The starting design was a 93-residue minibinder that lay with its second and third helices against a largely hydrophobic, helical surface of a VanZ-like protein from an unclassified Novosphingobium.

Target sequence: MTFVARYHHVIDQIVAACPAPDKFAHTYAGMAIWTTTLALTRKRMGHALPLLMVIILESGNEVLDALYAGRVDIPDTLGDFLATCFWPAILFAVGRAQKR

Starting binder sequence: VKEEFRSAAERLLDKIDELIASPSVSPDVKPALSFFAKPIRAALNLIEEDDDDDDDDDGSDGPGIDIVLAFMIPYLQLIEDAIDEELEAVKSQ

Predicted complex (target, then binder):
């Protein structure tokens, strides 16, 4: 009788932890860059090149934002960077562990 | 294409270093510039040392690294143009 209530509470907490919609745009962009680079170069998942392309493109965008604003908005910049790079970094790490 | 990427990246890195060294540049901007330079240096090292033959998975050469680098070159030039504007502003002070 309380199981269903606890289950929905956990789901609600997961939903509340989800990034804002513009952070999802960064997540999709990061995965798109990573996947496209991987597919075009035919590198293995544990190769650093796809991850480096994601990092360069995201950090370059943050440089442009910082130059426009005259400062770095640390919380927004860190959030955008993590949103973009998180899953590519995880997939890179998984690729390294499996390609021994 | 790799040589064109290296030239664009090295040129950009030199200008980033110049901007970071300037006392007129806001210290609030310098961390973004420093962080951006690091993956560019890593990519240069990877590309210059990486003859990609031992990563082939089906025996065919992957032509796509040149395609990826060709898209990156105008991106690096775009950022260089923005940095050039900042360097001109700094020098006119």
């Amino acid at each position: 009788m309380t199981f269903v209530a606890r289950y929905h509470h956990v789901i609600d907490q997961i939903v509340a932890a989800c990034p804002a919609p513009d952070k999802f745009a960064h997540t999709y962009a990061g995965m798109a860059i990573w996947t496209t680079t991987l597919a075009l170069t035919r590198k293995r998942m544990g190769h650093a090149l796809p991850l480096l392309m994601v990092i360069i493109l995201e950090s370059g965008n943050e440089v442009l934002d910082a130059l426009y604003a005259g400062r770095v908005d640390i919380p927004d910049t860190l959030g955008d960077f993590l949103a973009t790079c998180f899953w590519p970094a995880i997939l890179f790490a998984v690729g390294r562990a499996q390609k021994r | 294409v790799k040589e064109e990427f290296r030239s664009a990246a090295e040129r950009l890195l030199d200008k980033i270093d110049e901007l970071i060294a300037s006392p007129s540049v806001s210290p609030d901007v310098k961390p973004a510039l420093s962080f951006f330079a690091k993956p560019i240096r890593a990519a240069l090292n990877l590309i210059e040392e990486d003859d990609d033959d031992d990563d082939d998975d089906d025996g065919s050469d992957g032509p796509g690294i040149d395609i990826v680098l060709a898209f990156m070159i105008p991106y690096l030039q775009l950022i260089e143009d923005a940095i050039d504007e900042e360097l001109e502003a700094v020098k006119s002070q």

All structures and outcomes described here came from computational prediction, and none was measured. Binder helix 2 ran from the target loop around V72, past target V63, I56 and L52, to a salt bridge between binder D50 and target K43. Helix 3 lay alongside, covering target L40, M53, L57 and L64. Each design was compared with its parent, the best design up to that point.

The V29I/A32L/L46V design was classed as enhancing predicted affinity and became the parent. I29 kept the valine's contacts with target A66 and G70 and added R71, while L32 reached target E62 as well as V63. The shorter V46 retained target L49 but released H47 and A48. Fuller nonpolar coverage at the start of helix 2 may explain the gain, although no substitution was tested alone.

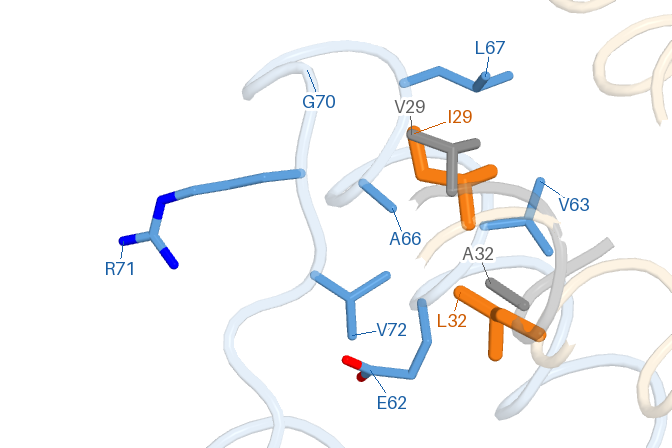
V29I and A32L near target E62, V63, A66, G70 and R71, with old side chains in gray, new ones in orange and target residues in blue. Here and below, any dashes link polar atoms that lie close in one sampled model; a bond that most other predictions lack is treated as absent in the text.

With L32Y/A43Y, predicted binding deteriorated relative to the parent. Y32 left target E62 and V63 for A66, V72 and a hydrogen bond to T77, and binder I29 lost target G70 and R71. Y43 engaged target L49, L52, M53 and I56, where alanine had made little contact. The rings made new contacts, but perhaps at the cost of the fit along the target loop.

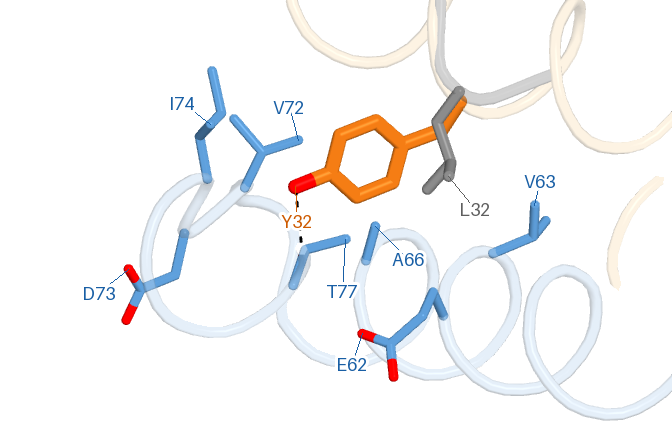
L32Y among target E62, V63, A66, V72 and T77.

The computed effect of I29H/A43W/I79V on binding was detrimental. H29 hydrogen-bonded to the backbone of target A66 but lost R71, and V79 gave up target G60. W43 met target L49, M53 and I56, while binder I65 and V68 lost target L49 and T37, respectively. A large ring at 43 may have crowded helix 3, though the other substitutions could equally have been responsible.

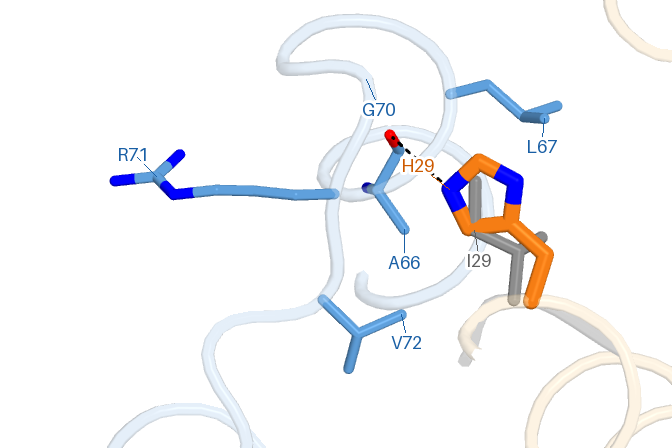
I29H beside target A66, G70, R71 and V72.

Set against the parent, L32E/P39M was modelled as an equivalent binder and was not retained. E32 preserved the leucine's contacts with target E62 and V63, despite bringing like charges together. M39 kept target I55 but lost I56. The aliphatic stem of glutamate may have stood in adequately for leucine.

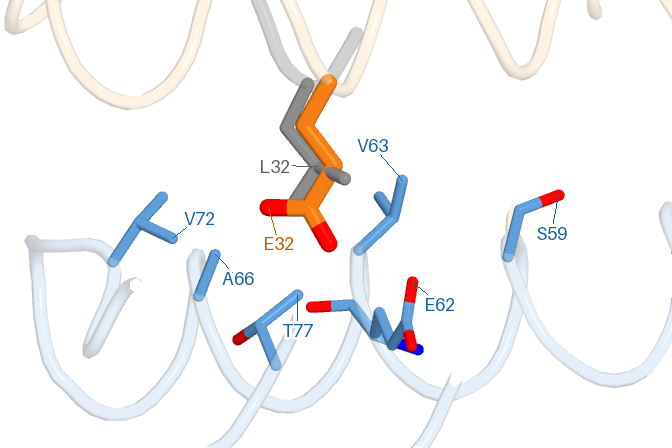
L32E next to target E62 and V63.

D28Y/I40A/A82E likely made the binder much looser, according to the prediction. Y28 touched target V72 and I74 but lacked the aspartate's hydrogen bond to the V72 backbone, and neighbouring I29 lost target A66, G70 and R71. A40 scarcely reached target I56, which isoleucine had covered, while E82 met the hydrophobic target L64. The loop contacts and the middle of the interface thus eroded together, and either could account for the loss.

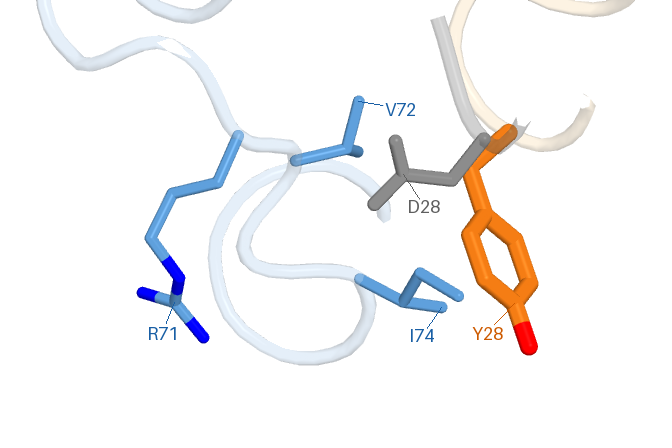
D28Y beside target R71, V72 and I74.

The prediction suggested that L19H/F35W/E86I may render the binder less potent. W35 hydrogen-bonded to target S59 and kept F81, but lost the phenylalanine's contact with I55. Position 19 went from marginal contact to none, and I86 met target L67 as glutamate had. The larger indole may have fitted poorly, although H19 could also have disturbed the binder's own fold.

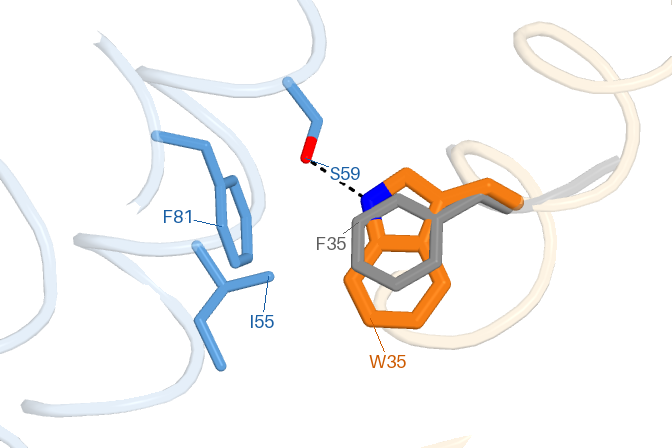
F35W with target I55, S59 and F81.

F36L/P39Y was classed as preserving predicted affinity, and the parent stood. L36 reproduced the phenylalanine's contacts with target I56, S59, G60 and V63, suggesting that this site did not require a ring. Y39 kept target I55 and exchanged I56 for L52.

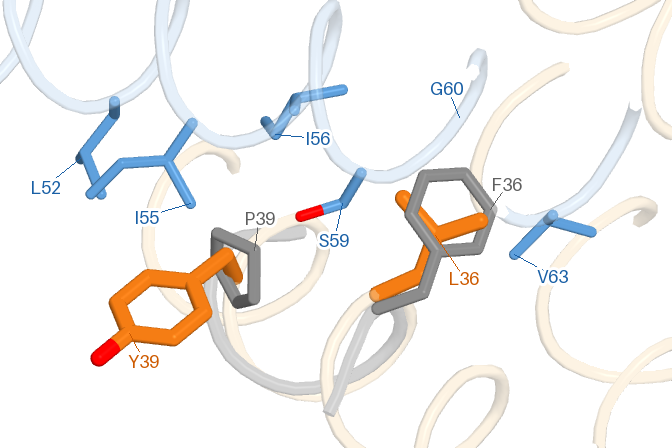
F36L and P39Y along target L52, I55, I56, S59, G60 and V63.

For V46Q/D50Q/G64V, computed binding fell far below that of the parent. The polar Q46 lost the valine's contact with target L49, and the uncharged Q50 could not keep the salt bridge to target K43. V64 added contacts with target L40 and T41, but placed a branched side chain where glycine had allowed a close approach, which may have strained helix 3.

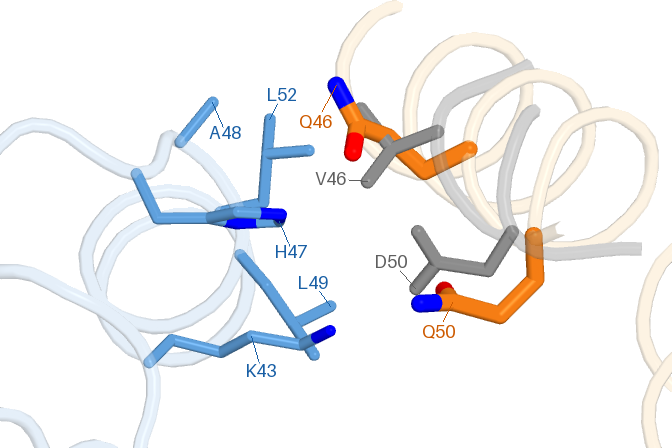
V46Q and D50Q near target K43, H47, A48, L49 and L52.

The modelled effect of D28E/I65S on binding was neutral, so neither substitution was kept. E28 maintained the hydrogen bond to the backbone of target V72 and also reached R71. S65 surrendered the isoleucine's contacts with target T41 and L49, which were either dispensable or offset by the glutamate.

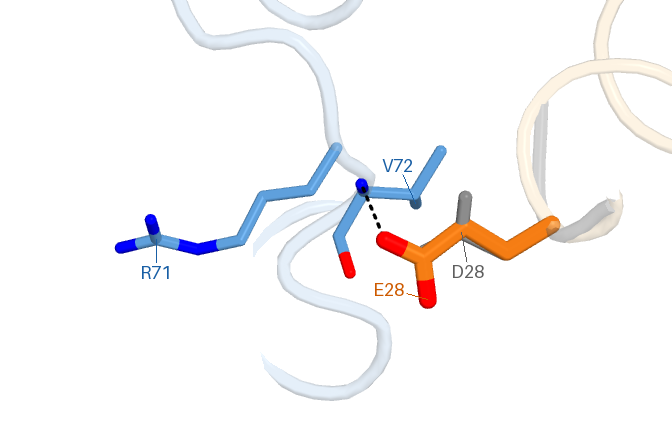
D28E against target R71 and V72.

D28E/D50Q/L78F was predicted to bind as well as the parent and did not replace it. E28 behaved as before, and F78 reached target L64, which leucine had only grazed. Q50 again lost the salt bridge to target K43. Its tolerance here pointed to V46Q or G64V as the likelier cause of the earlier large decline.

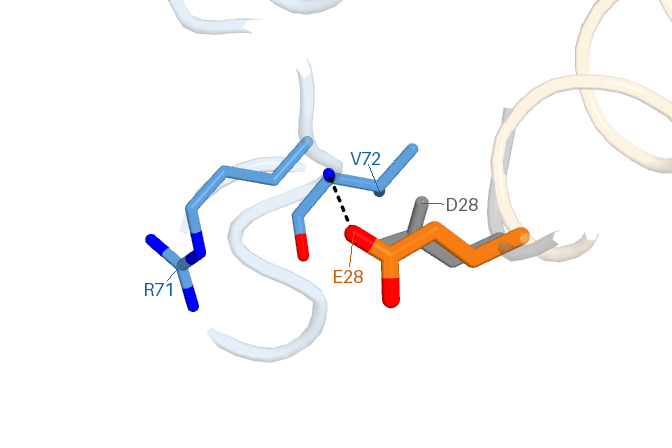
D28E beside target R71 and V72.

D28E/Y75N/I79A likely left the binder neither tighter nor looser in the prediction, and the parent remained. E28 again held target V72. N75 kept contact with target L57 but lost G60 and the tyrosine's hydrogen bonds to the L57 and N61 backbone, while A79 withdrew from target G60 and L64. This stretch of helix 3 apparently accepted smaller side chains.

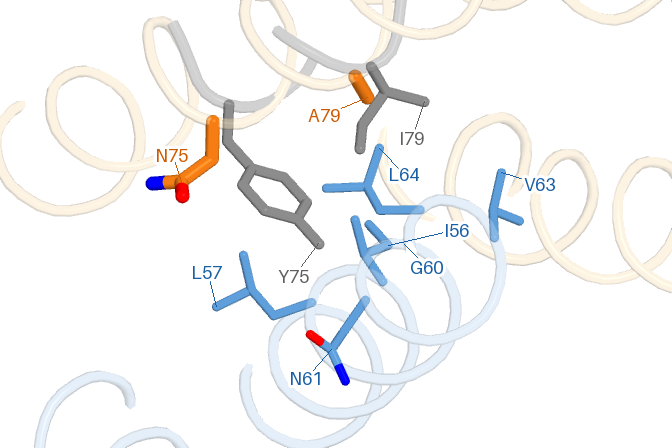
Y75N and I79A opposite target L57, G60, N61 and L64.

L32I/I65M was expected to leave the binder equally potent and was set aside. Both hydrophobic replacements reproduced the old contacts, I32 with target E62 and V63, and M65 with target T41 and L49. Binder D28 lost its hold on target V72 without evident cost, so that hydrogen bond alone was probably not decisive.

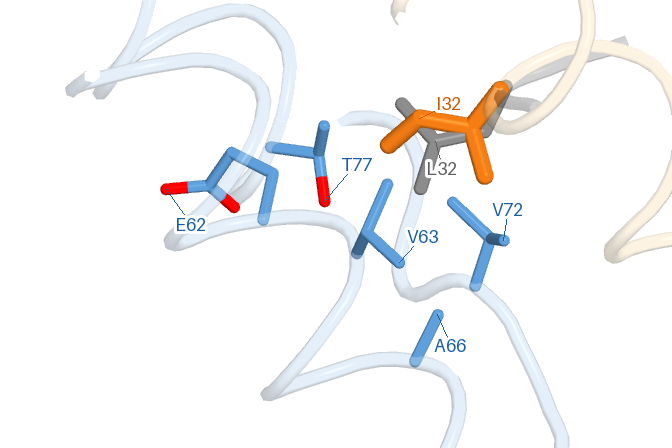
L32I close to target E62 and V63.

F36Y/P74A/Y75H was classed as raising predicted affinity and became the new parent. Y36 covered target I56, S59, G60 and V63, just as phenylalanine had. H75 stayed against target L57 and G60 without the tyrosine's hydrogen bonds, and binder position 74 had no steady contact before or after. The contacts did not explain the gain, though removing a proline may have regularized helix 3.

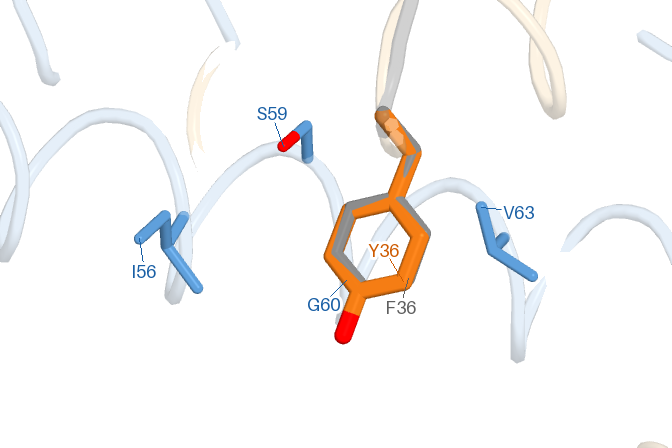
F36Y over target I56, S59, G60 and V63.

With P39A/A43L, predicted binding improved on the parent, and both substitutions were carried forward. A39 largely relinquished the proline's contacts with target I55 and I56, while L43 settled against target L52 and I56, which alanine had hardly reached. Binder F35 also regained target I55. Leucine may have filled this hydrophobic space without the bulk of tyrosine or tryptophan, and losing the proline may have steadied helix 2.

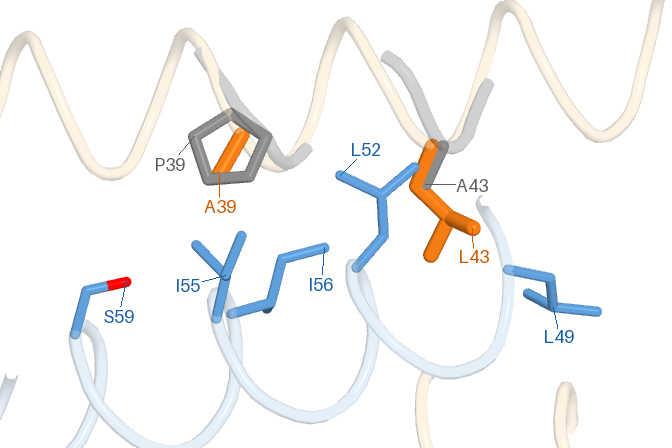
P39A and A43L facing target L52, I55 and I56.

The computed effect of D28T/A42S/L78M was neutral, leaving the parent in place. T28 lost target R71 but kept the hydrogen bond to the V72 backbone, so a negative charge seemed unnecessary there. S42 met target L52 as alanine had, and M78, like leucine, only brushed target L64.

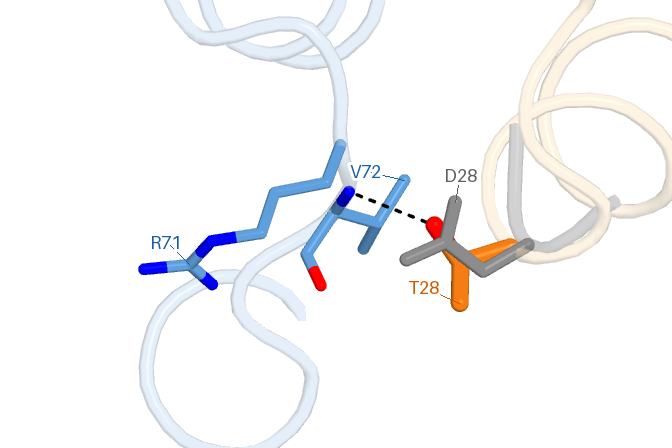
D28T adjacent to target R71 and V72.

Compared with the parent, D50F/H75T/I79Y was predicted to be a far weaker binder. F50 traded the salt bridge to target K43 and hydrogen bond to H47 for nonpolar contacts with those residues and L49. T75 nearly lost target L57, and Y79 occupied the isoleucine's place against target G60 and L64. Binder I40, L43 and V68 also lost contacts, suggesting that the added rings displaced both helices.

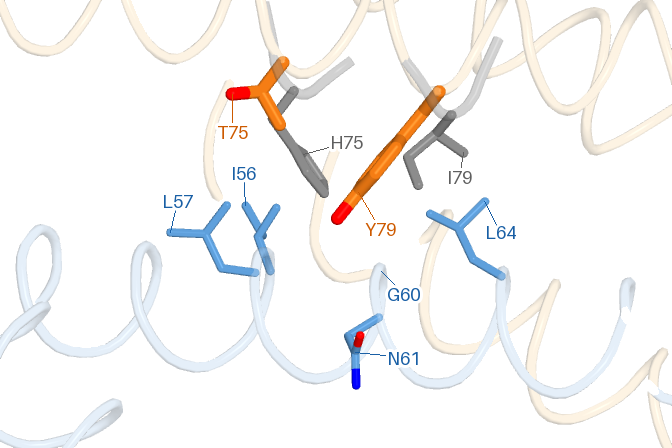
I79Y and H75T near target L57, G60 and L64.

The best design overall was the one produced by P39A/A43L, which also carried V29I/A32L/L46V and F36Y/P74A/Y75H. It had a confidently modelled interface and was predicted to bind far better than the starting design.

Final binder sequence: VKEEFRSAAERLLDKIDELIASPSVSPDIKPLLSFYAKAIRALLNVIEEDDDDDDDDDGSDGPGIDIVLAFMIAHLQLIEDAIDEELEAVKSQ

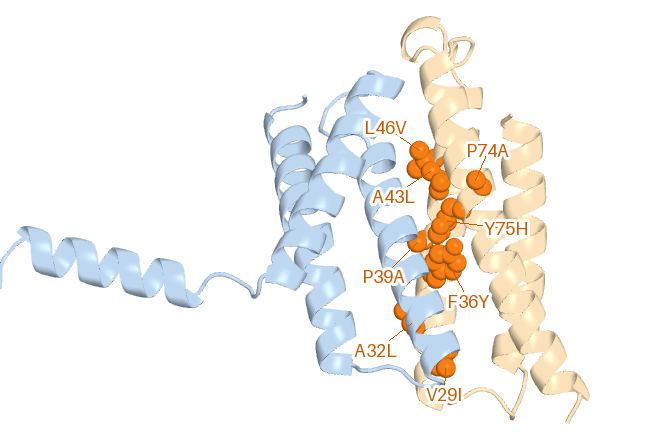
The final complex, with the target in pale blue, the binder in pale orange and side chains that differ from the start as orange spheres.

Taken together, the predictions favored close nonpolar coverage of the target helix from L52 to A66. On binder helix 2, this meant aliphatic residues at 29 and 32 near target A66 and V63, phenylalanine at 35 against target F81, and tyrosine at 36 over target S59 and G60, where leucine was also tolerated. Binder I40, L43 and V46 covered target I56 and L52. On helix 3, V68, F71 and M72 covered the patch around target L40, M53 and L57, although these positions were never varied. At the edges, position 28 accepted aspartate, glutamate or threonine, and position 50 aspartate or glutamine.

The favored designs also replaced the helical prolines at 39 and 74 with alanine and kept glycine at 64. The predictions argued against aromatic residues at binder positions 28, 29, 32, 43, 50 and 79, tryptophan at 35, alanine at 40 and glutamine at 46. Because every design combined substitutions, each of these preferences remained an inference.